# Designing an antibody Fv against RegX3

How does an antibody grip a surface that mixes charge with grease? This site on the bacterial sensory transduction protein RegX3 sets acidic loops and an arginine beside nonpolar and aromatic strand residues, so a binder must suit both chemistries at once. All structures and outcomes here are computed, and nothing has been measured.

Target sequence: MILLLDERQQEELAQYLLERTTKTRTETMCFHLKHNWKQDSPLTEFQEGDLYICLEYRRVIVHEQEIALTIKEFDILLLLIMNPNRVFTYEVIMDLVWNEDYTYYSRKAINNHVCNLRKKLKTEPGDPDYIKSVTGIGYKFALP

Starting design: VH: QVQLVQSGGGLVKPGGSLRLSCAASGFNIGYYSMSWIRQAPGKGLEWVSDIRYSGSSTEYADFVKGRLTISRDNVKNSMYLHMNSLRVEDTAVYYCARQGIRDGVWGQGTLVTVSA VL: EIVMTQSPGTLSLSPGETATLSCRASQMIDIFFLAWYQQRRGQAPRLLIYGASSRHTDTPDRFRGSGSGTDFILTISRLEPEDFAVYYCQYSKRGLKTFGQGTKLEIK

Structure prediction before any mutation:
């Protein structure tokens, strides 16, 4: 069974990703102003097991250790964790993370980024796998 | 509904041994690193030990290294602190905890008293 | 190693007042690993503030965390009787785990 983002979730993620794809020399300052936190302002945070993500600060932490991700790796992880156990097809991932049409080369690009992402999230050999492949279809974030 | 329930503890003489138990409910400890923290009577909190998911990676505070051993049984959804060669200064309430950025799940505490 | 130093050691106030508790790190720290705990008499510690300024679930609005670098503050407005307890700051990053010594907030 293939699970897709609902319309509201797609809109929220698309807005976030669109803001990130409009790069300029002042992009960091504009991003900072949009996400300038206030006292008591809520953050957009996700936690599953020892994996913690904060969108506004672009922080990924596994068991007291910060994990440095590339822009694409972070955006893929964020997409998947927003809807645990929902399968995101290669086409949806390409559209939402890259803002590009799915092409002959897209699957390899996605797989390479996910491979690197999975490796970085495993800080020790016994660490859990959070991201599951759905063969021929795409990826999902798996809850325990 | 997420909770840690502790058992074990009690009175032992110096040089004695105990095993503290910490049983989790409402979550699978196989996806979490777990900790022991202690508090001597009237004193502050002191980190004791951590254990990673598989049990193969452990860390200990310097003052307890070599005498205390942390372990876990993910099938029983439980964590343990094996205490050997106990000293009077090990007298404390021992807490198990699941600690993370947004996490603060603590057991109720187990008193260990070491006295002649 | 990092040392977390809390001040004052004891703070005596009345209900309705505002408490200001300080926690200082011996070096620059990453705020995401800075937490505040409350421990009421006879109870296990409970998480109040994580990431230096974010309130944990069930933490009342009157609790506010702030600070960066080496200096961190817990502010408790409109003190209630249940707020008179011991407060610990904690820094917990891989290899660098420590509690402050605590601040006891007591009724004047």
């Amino acid at each position: 069974m293939i699970l897709l983002l609902d319309e509201r979730q797609q809109e929220e993620l698309a807005q976030y990703l669109l803001e990130r794809t409009t790069k300029t020399r002042t992009e960091t300052m504009c991003f900072h102003l949009k996400h300038n936190w206030k006292q008591d302002s809520p953050l957009t945070e996700f936690q599953e097991g020892d994996l913690y993500i904060c969108l506004e600060y672009r922080r990924v932490i596994v068991h007291e250790q910060e994990i440095a991700l590339t822009i694409k790796e972070f955006d893929i992880l964020l997409l998947l964790i927003m809807n645990p156990n929902r399968v995101f097809t290669y086409e949806v991932i390409m559209d939402l993370v890259w803002n590009e049409d799915y092409t002959y080369y897209s699957r390899k690009a996605i797989n390479n980024h996910v491979c690197n992402l999975r490796k970085k999230l495993k800080t020790e050999p016994g660490d859990p796998d959070y991201i599951k492949s759905v063969t021929g279809i795409g990826y999902k974030f798996a809850l325990p | 509904q997420v909770q840690l329930v502790q058992s074990g503890g009690g009175l032992v003489k110096p040089g004695g041994s105990l095993r503290l138990s910490c049983a989790a409910s409402g979550f699978n400890i196989g996806y979490y690193s777990m900790s022991w923290i202690r508090q001597a009577p009237g004193k502050g909190l002191e980190w004791v030990s951590d254990i990673r998911y598989s049990g193969s990676s452990t860390e200990y505070a310097d003052f307890v290294k070599g005498r205390l051993t942390i372990s876990r049984d993910n099938v029983k959804n439980s964590m343990y602190l094996h205490m050997n060669s106990l000293r009077v200064e090990d007298t404390a309430v021992y807490y198990c905890a699941r600690q993370g950025i947004r996490d603060g799940v603590w057991g109720q505490g187990t008193l260990v008293t070491v006295s002649a | 190693e990092i040392v977390m130093t809390q001040s004052p050691g004891t703070l005596s106030l009345s209900p309705g007042e505002t408490a200001t508790l300080s926690c200082r790190a011996s070096q620059m720290i990453d705020i995401f690993f800075l937490a505040w705990y409350q421990q009421r008499r006879g109870q296990a510690p409970r998480l109040l503030i994580y990431g230096a300024s974010s309130r944990h679930t069930d933490t009342p609005d009157r609790f506010r965390g702030s600070g960066s670098g080496t200096d961190f503050i817990l502010t408790i407005s409109r003190l209630e009787p249940e707020d008179f307890a011991v407060y610990y700051c904690q820094y917990s990053k891989r290899g660098l785990k420590t509690f402050g010594q605590g601040t006891k907030l007591e009724i004047k």

Numbering runs sequentially along each chain. Binder residues are marked VH or VL, and all others belong to the target. Each mutant is made from, and compared with, the best design so far.

## 1. VH G100T

Problem: What follows from giving this CDR-H3 glycine a threonine side chain?

Solution: The mutant is superior by the score, and the edit is kept. Glycine has no lasting contact, whereas threonine rests against target Q47, probably filling unused space.

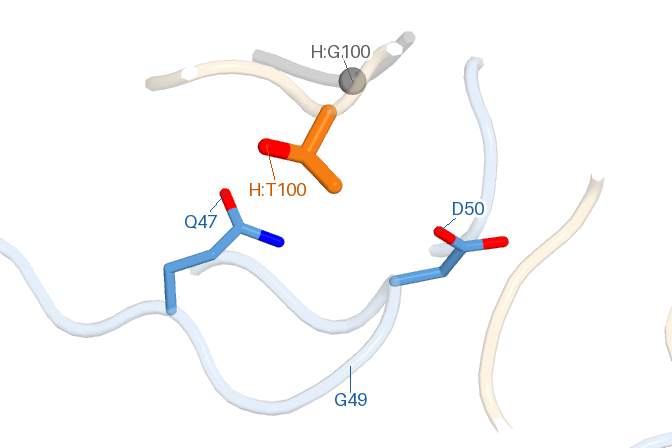
VH G100T near target Q47, G49 and D50, with the old side chain gray, the new one orange and target residues blue. The close-ups each come from a single predicted structure, whose polar contacts are dashed; some don't hold up in repeat predictions, and the text doesn't count them.

## 2. VL D30H

Problem: How does histidine compare with aspartate in CDR-L1?

Solution: Predicted binding is much weaker, so aspartate stays. It forms a salt bridge with target R59, despite lying near the like-charged E66. Histidine holds no steady contact, and packing on Q47 and C54 disappears elsewhere. The charge pair apparently outweighs the repulsion.

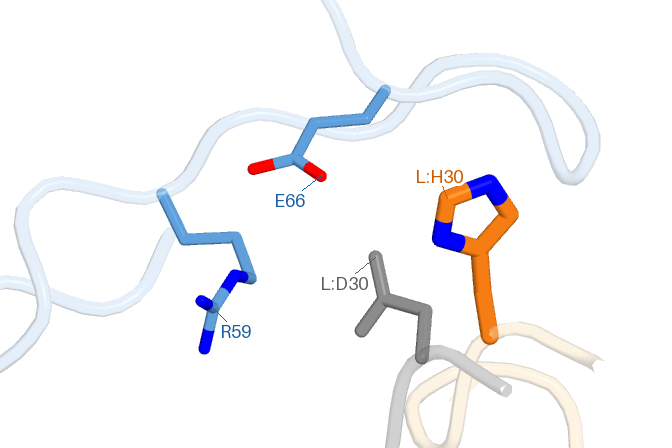
VL D30H with target R59 and E66.

## 3. VL R94W

Problem: What happens when tryptophan replaces this CDR-L3 arginine?

Solution: The mutant is inferior by the score and is dropped. Arginine pairs with target E124 and hydrogen-bonds to Q65 and, backbone to backbone, to E64. Tryptophan only grazes H63, E64 and Q65. A flexible cation seems better suited to these acidic loops.

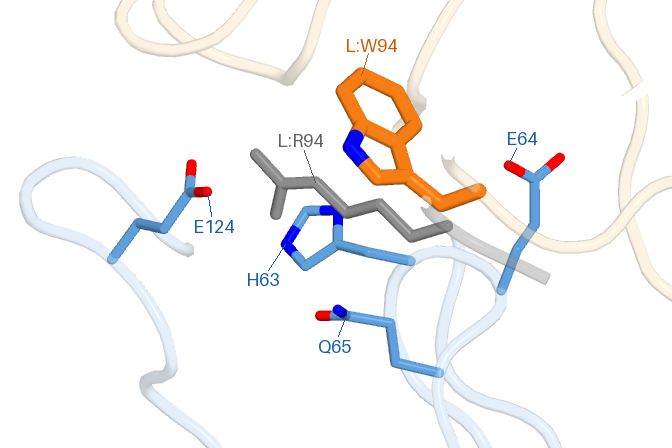
VL R94W with target H63, E64, Q65 and E124.

## 4. VH Y31F

Problem: Does removing this CDR-H1 tyrosine's hydroxyl matter?

Solution: The score is essentially unchanged, and tyrosine stays. Phenylalanine loses the hydrogen bond to the target P144 backbone but still lies against L143 and P144, and adds P128. That bond appears dispensable.

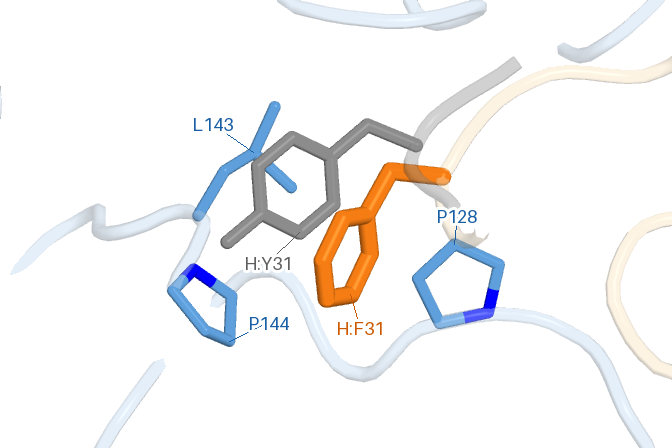
VH Y31F with target P128, L143 and P144.

## 5. VH S33F

Problem: How does phenylalanine fare in place of this CDR-H1 serine?

Solution: Predicted binding is stronger, and the edit is carried forward. Serine's side-chain hydrogen bonds to target D50 and H63 go, while the backbone bond to D50 and packing on H63 remain. Nearby, VH S56 gains a bond to E124 and VH R52 loses contact with H63 and T123. A nonpolar neighbor may suit H63 better.

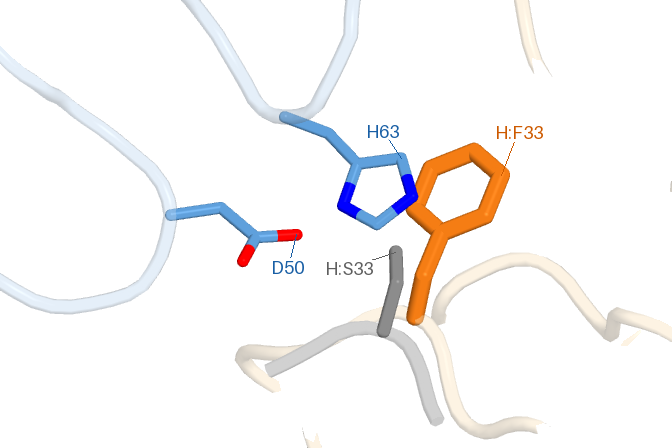
VH S33F with target D50 and H63.

## 6. VL L96W

Problem: What does enlarging this CDR-L3 leucine to tryptophan do?

Solution: The two designs are about level by the score, so leucine stays. It has no persistent target contact, and even tryptophan merely brushes E64, suggesting a peripheral position.

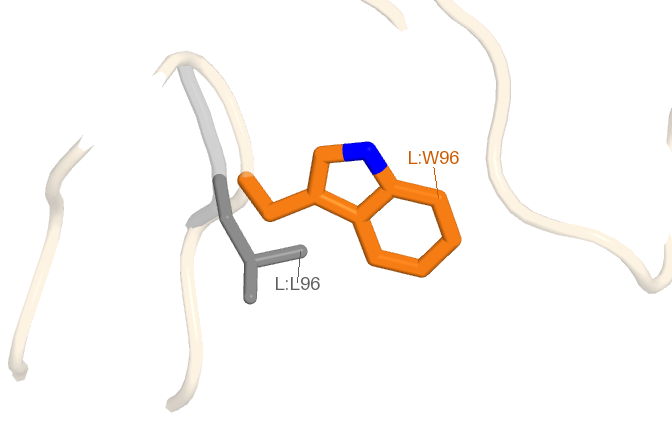
VL L96W, with no target residue close enough to be drawn.

## 7. VH I101W

Problem: What is the effect of tryptophan at this CDR-H3 isoleucine?

Solution: Predicted binding weakens, and the edit is discarded. Both residues sit against target Y52 and I61, and the mutant even adds hydrogen bonds to Q47 and T123. The contacts do not explain the loss, though the larger ring may fit less comfortably.

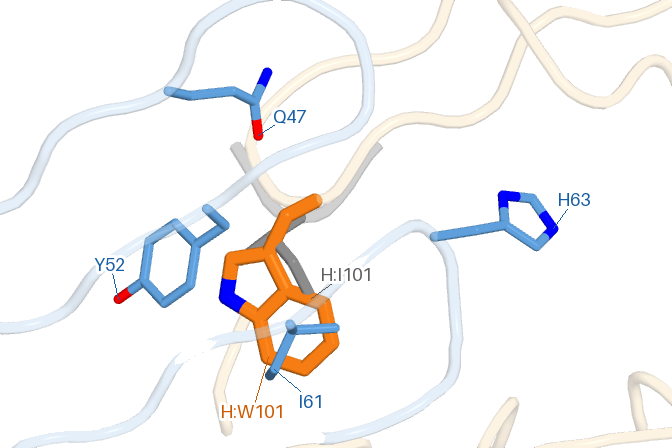
VH I101W with target Q47, Y52, I61 and H63.

## 8. VL F32D

Problem: How does aspartate perform in place of this CDR-L1 phenylalanine?

Solution: It is inferior by the score, so phenylalanine remains. The ring spans target Y52, C54, Y57, R59 and I61, while aspartate reaches only R59, forming a salt bridge. That charge pair seemingly cannot repay the lost nonpolar packing.

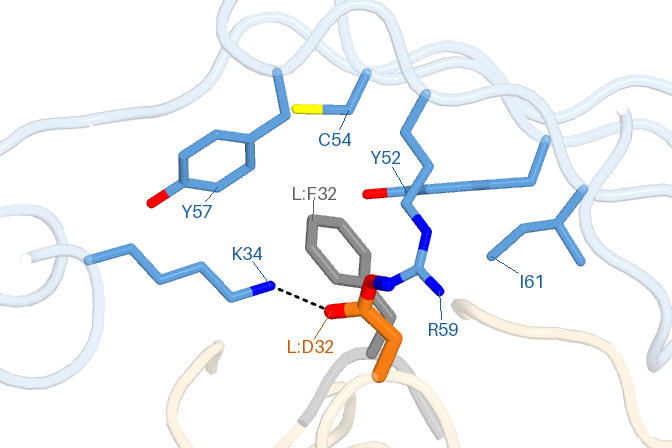
VL F32D with target K34, Y52, C54, Y57, R59 and I61.

## 9. VH Y31N

Problem: What if this CDR-H1 tyrosine becomes a small, polar asparagine?

Solution: The mutant is superior by the score and becomes the best design so far. Tyrosine here leans on target P128 and P144, whereas asparagine touches L143, and VH T100 gains a hydrogen bond to Q47. The smaller residue may let the loops settle better, although the contacts leave the cause uncertain.

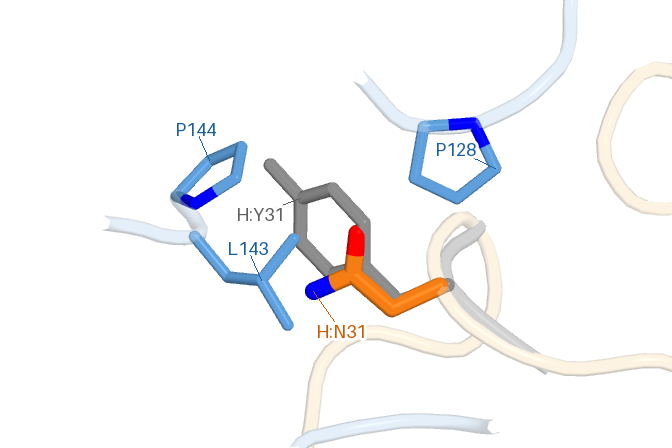
VH Y31N with target P128, L143 and P144.

## 10. VH Q99F

Problem: Does exchanging this CDR-H3 glutamine for phenylalanine change the prediction?

Solution: Predicted binding is about the same, and glutamine stays. Either side chain only skims target D50 and H63. Elsewhere, a bond to the E45 backbone appears while bonds to E124 and Q47 vanish, with no evident net effect.

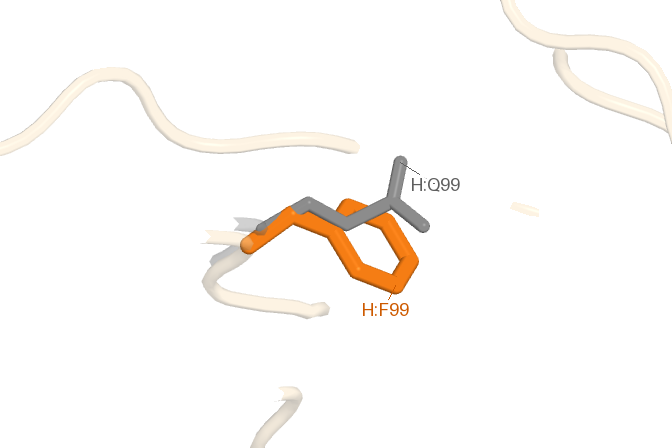
VH Q99F, with no target residue near enough to be shown.

## 11. VH F33V

Problem: How does valine compare with the phenylalanine introduced in CDR-H1?

Solution: They are comparable by the score, and phenylalanine is retained. Valine preserves both the backbone bond to target D50 and the packing on H63. Nonpolar character, more than an aromatic ring, is therefore the likely advantage over serine.

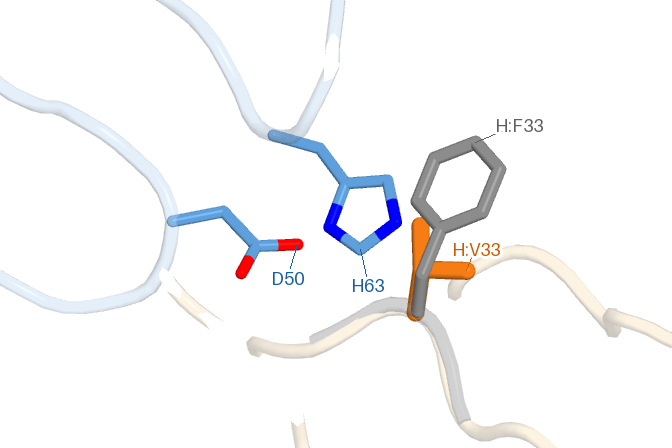
VH F33V with target D50 and H63.

## 12. VH Y53Q

Problem: What results from putting glutamine at this CDR-H2 tyrosine?

Solution: Predicted binding is weaker, so tyrosine stays. Glutamine still hydrogen-bonds to target D50 and touches P128, but loses the ring's packing on D50 and D127. That broad surface probably matters, since new bonds elsewhere to D50 and T123 do not compensate.

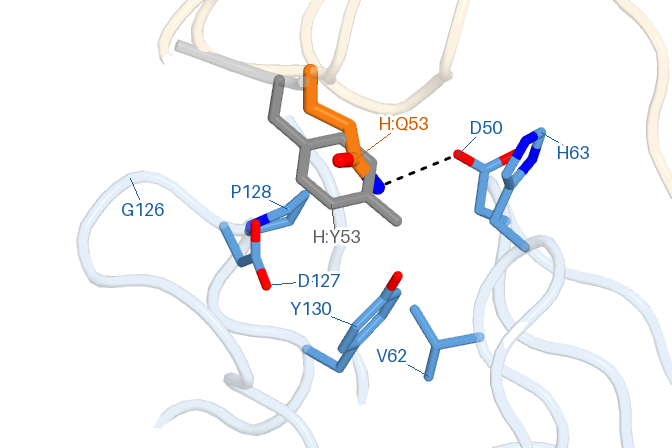
VH Y53Q with target D50, V62, H63, G126, D127, P128 and Y130.

## 13. VL L96V

Problem: What does shortening this CDR-L3 leucine to valine do?

Solution: The score hardly moves, and the edit is not adopted. Leucine's faint contact with target E64 disappears, as does the backbone bond from VL R94 to E64. With larger and smaller residues both tolerated, this side chain seems to contribute little.

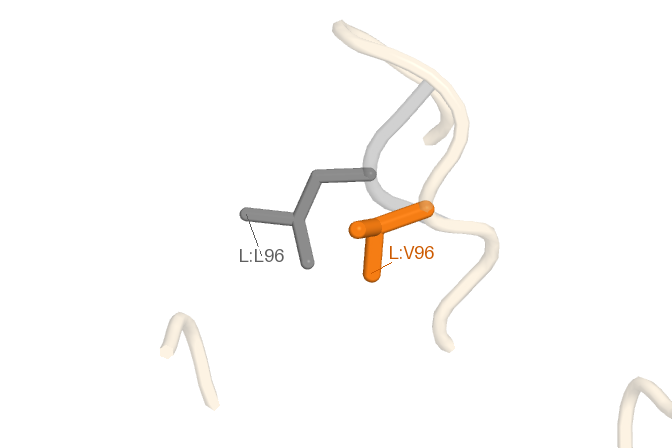
VL L96V, with no target residue within drawing range.

## 14. VL F32L

Problem: How does leucine fare at this CDR-L1 phenylalanine?

Solution: Predicted binding is similar, and phenylalanine stays. Leucine gives up target C54 and Y57 but still covers Y52, R59 and I61. Set beside the aspartate mutant, this suggests that nonpolar cover of Y52 and I61 is what counts.

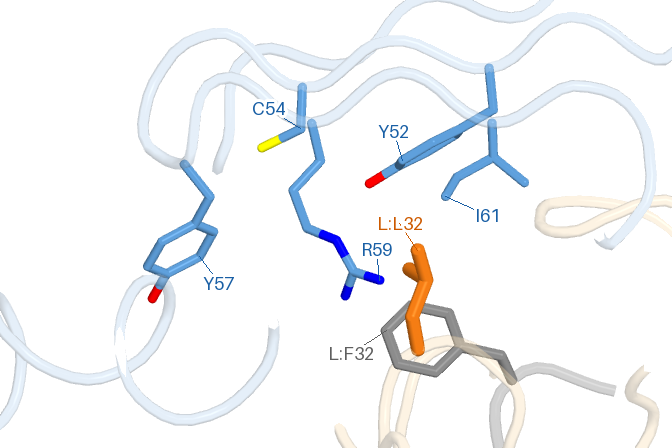
VL F32L with target Y52, C54, Y57, R59 and I61.

## 15. VH R102Y

Problem: What happens if this CDR-H3 arginine becomes tyrosine?

Solution: The mutant is far inferior by the score and is set aside. Arginine forms a salt bridge with target E45, lies along E45, Q47 and Y52, and bonds to Q47 through its backbone. The mutant cannot be placed reliably, so its contacts are unknown, but losing the charge pair is a plausible cause.

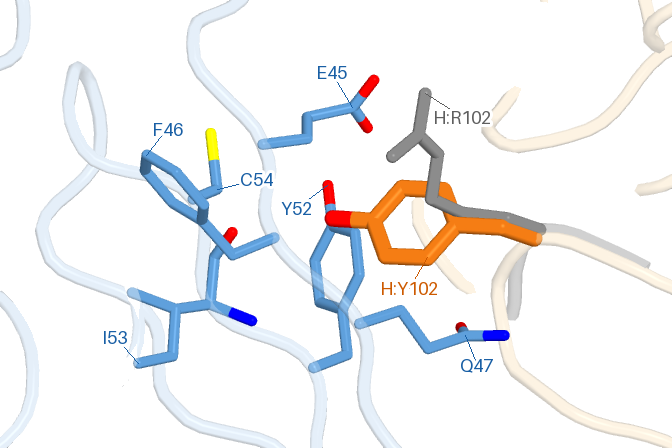
VH R102Y laid onto the earlier design's pose, with target E45, F46, Q47, Y52, I53 and C54.

## 16. VH R52Y

Problem: What happens if the CDR-H2 arginine becomes tyrosine?

Solution: Predicted binding is much weaker, and arginine stays. It forms salt bridges with target E124 and D127, which neutral tyrosine cannot reproduce. No trustworthy binding mode emerges for the mutant, suggesting that this charge helps anchor the Fv.

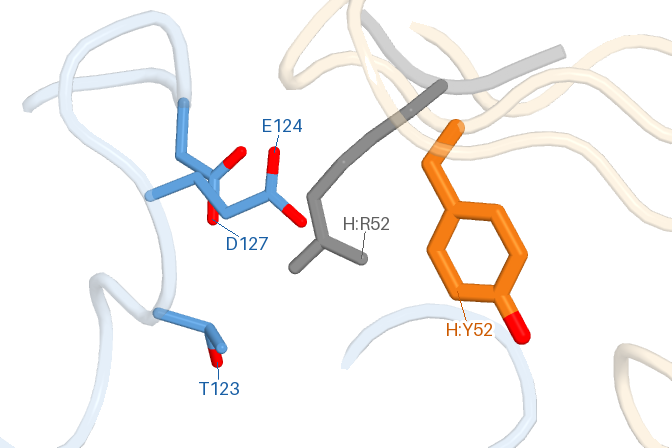
VH R52Y laid onto the earlier design's pose, with target T123, E124 and D127.

## What this target wants

The best design overall carries VH Y31N/S33F/G100T. It is far superior to the start by the score, and its interface is confidently predicted.

Final design: VH: QVQLVQSGGGLVKPGGSLRLSCAASGFNIGNYFMSWIRQAPGKGLEWVSDIRYSGSSTEYADFVKGRLTISRDNVKNSMYLHMNSLRVEDTAVYYCARQTIRDGVWGQGTLVTVSA VL: EIVMTQSPGTLSLSPGETATLSCRASQMIDIFFLAWYQQRRGQAPRLLIYGASSRHTDTPDRFRGSGSGTDFILTISRLEPEDFAVYYCQYSKRGLKTFGQGTKLEIK

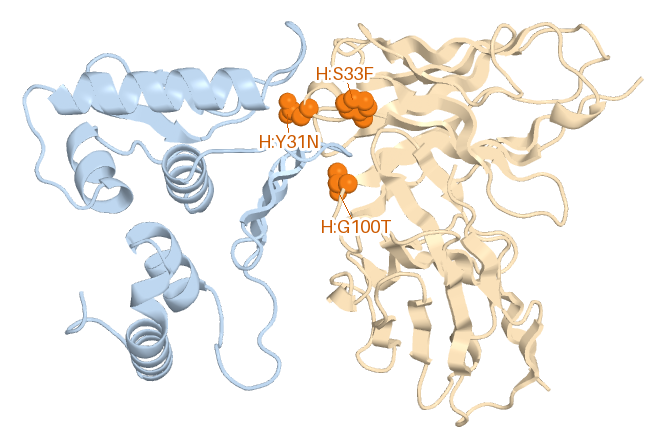
The final complex, with the target pale blue, the binder pale orange and side chains that differ from the start as orange spheres.

The predictions favor complementary charges above all: arginine at VH 52 for target E124 and D127, arginine at VH 102 for E45, and aspartate at VL 30 for R59. Arginine is also preferred to tryptophan at VL 94, although only its backbone bond to E64 persists in the final model.

Between these anchors, they favor nonpolar packing, with isoleucine at VH 101 and phenylalanine or leucine at VL 32 over target Y52 and I61, and phenylalanine or valine at VH 33 against H63. Tyrosine suits VH 53 beside D50, D127 and P128, threonine suits VH 100 beside Q47, and asparagine suits VH 31 beside L143. VH 99 and VL 96 tolerate the changes tried.

The modelled results argue against trading the charged anchors for aromatic rings, putting an acid at VL 32, enlarging VH 101 to tryptophan, or removing the ring at VH 53.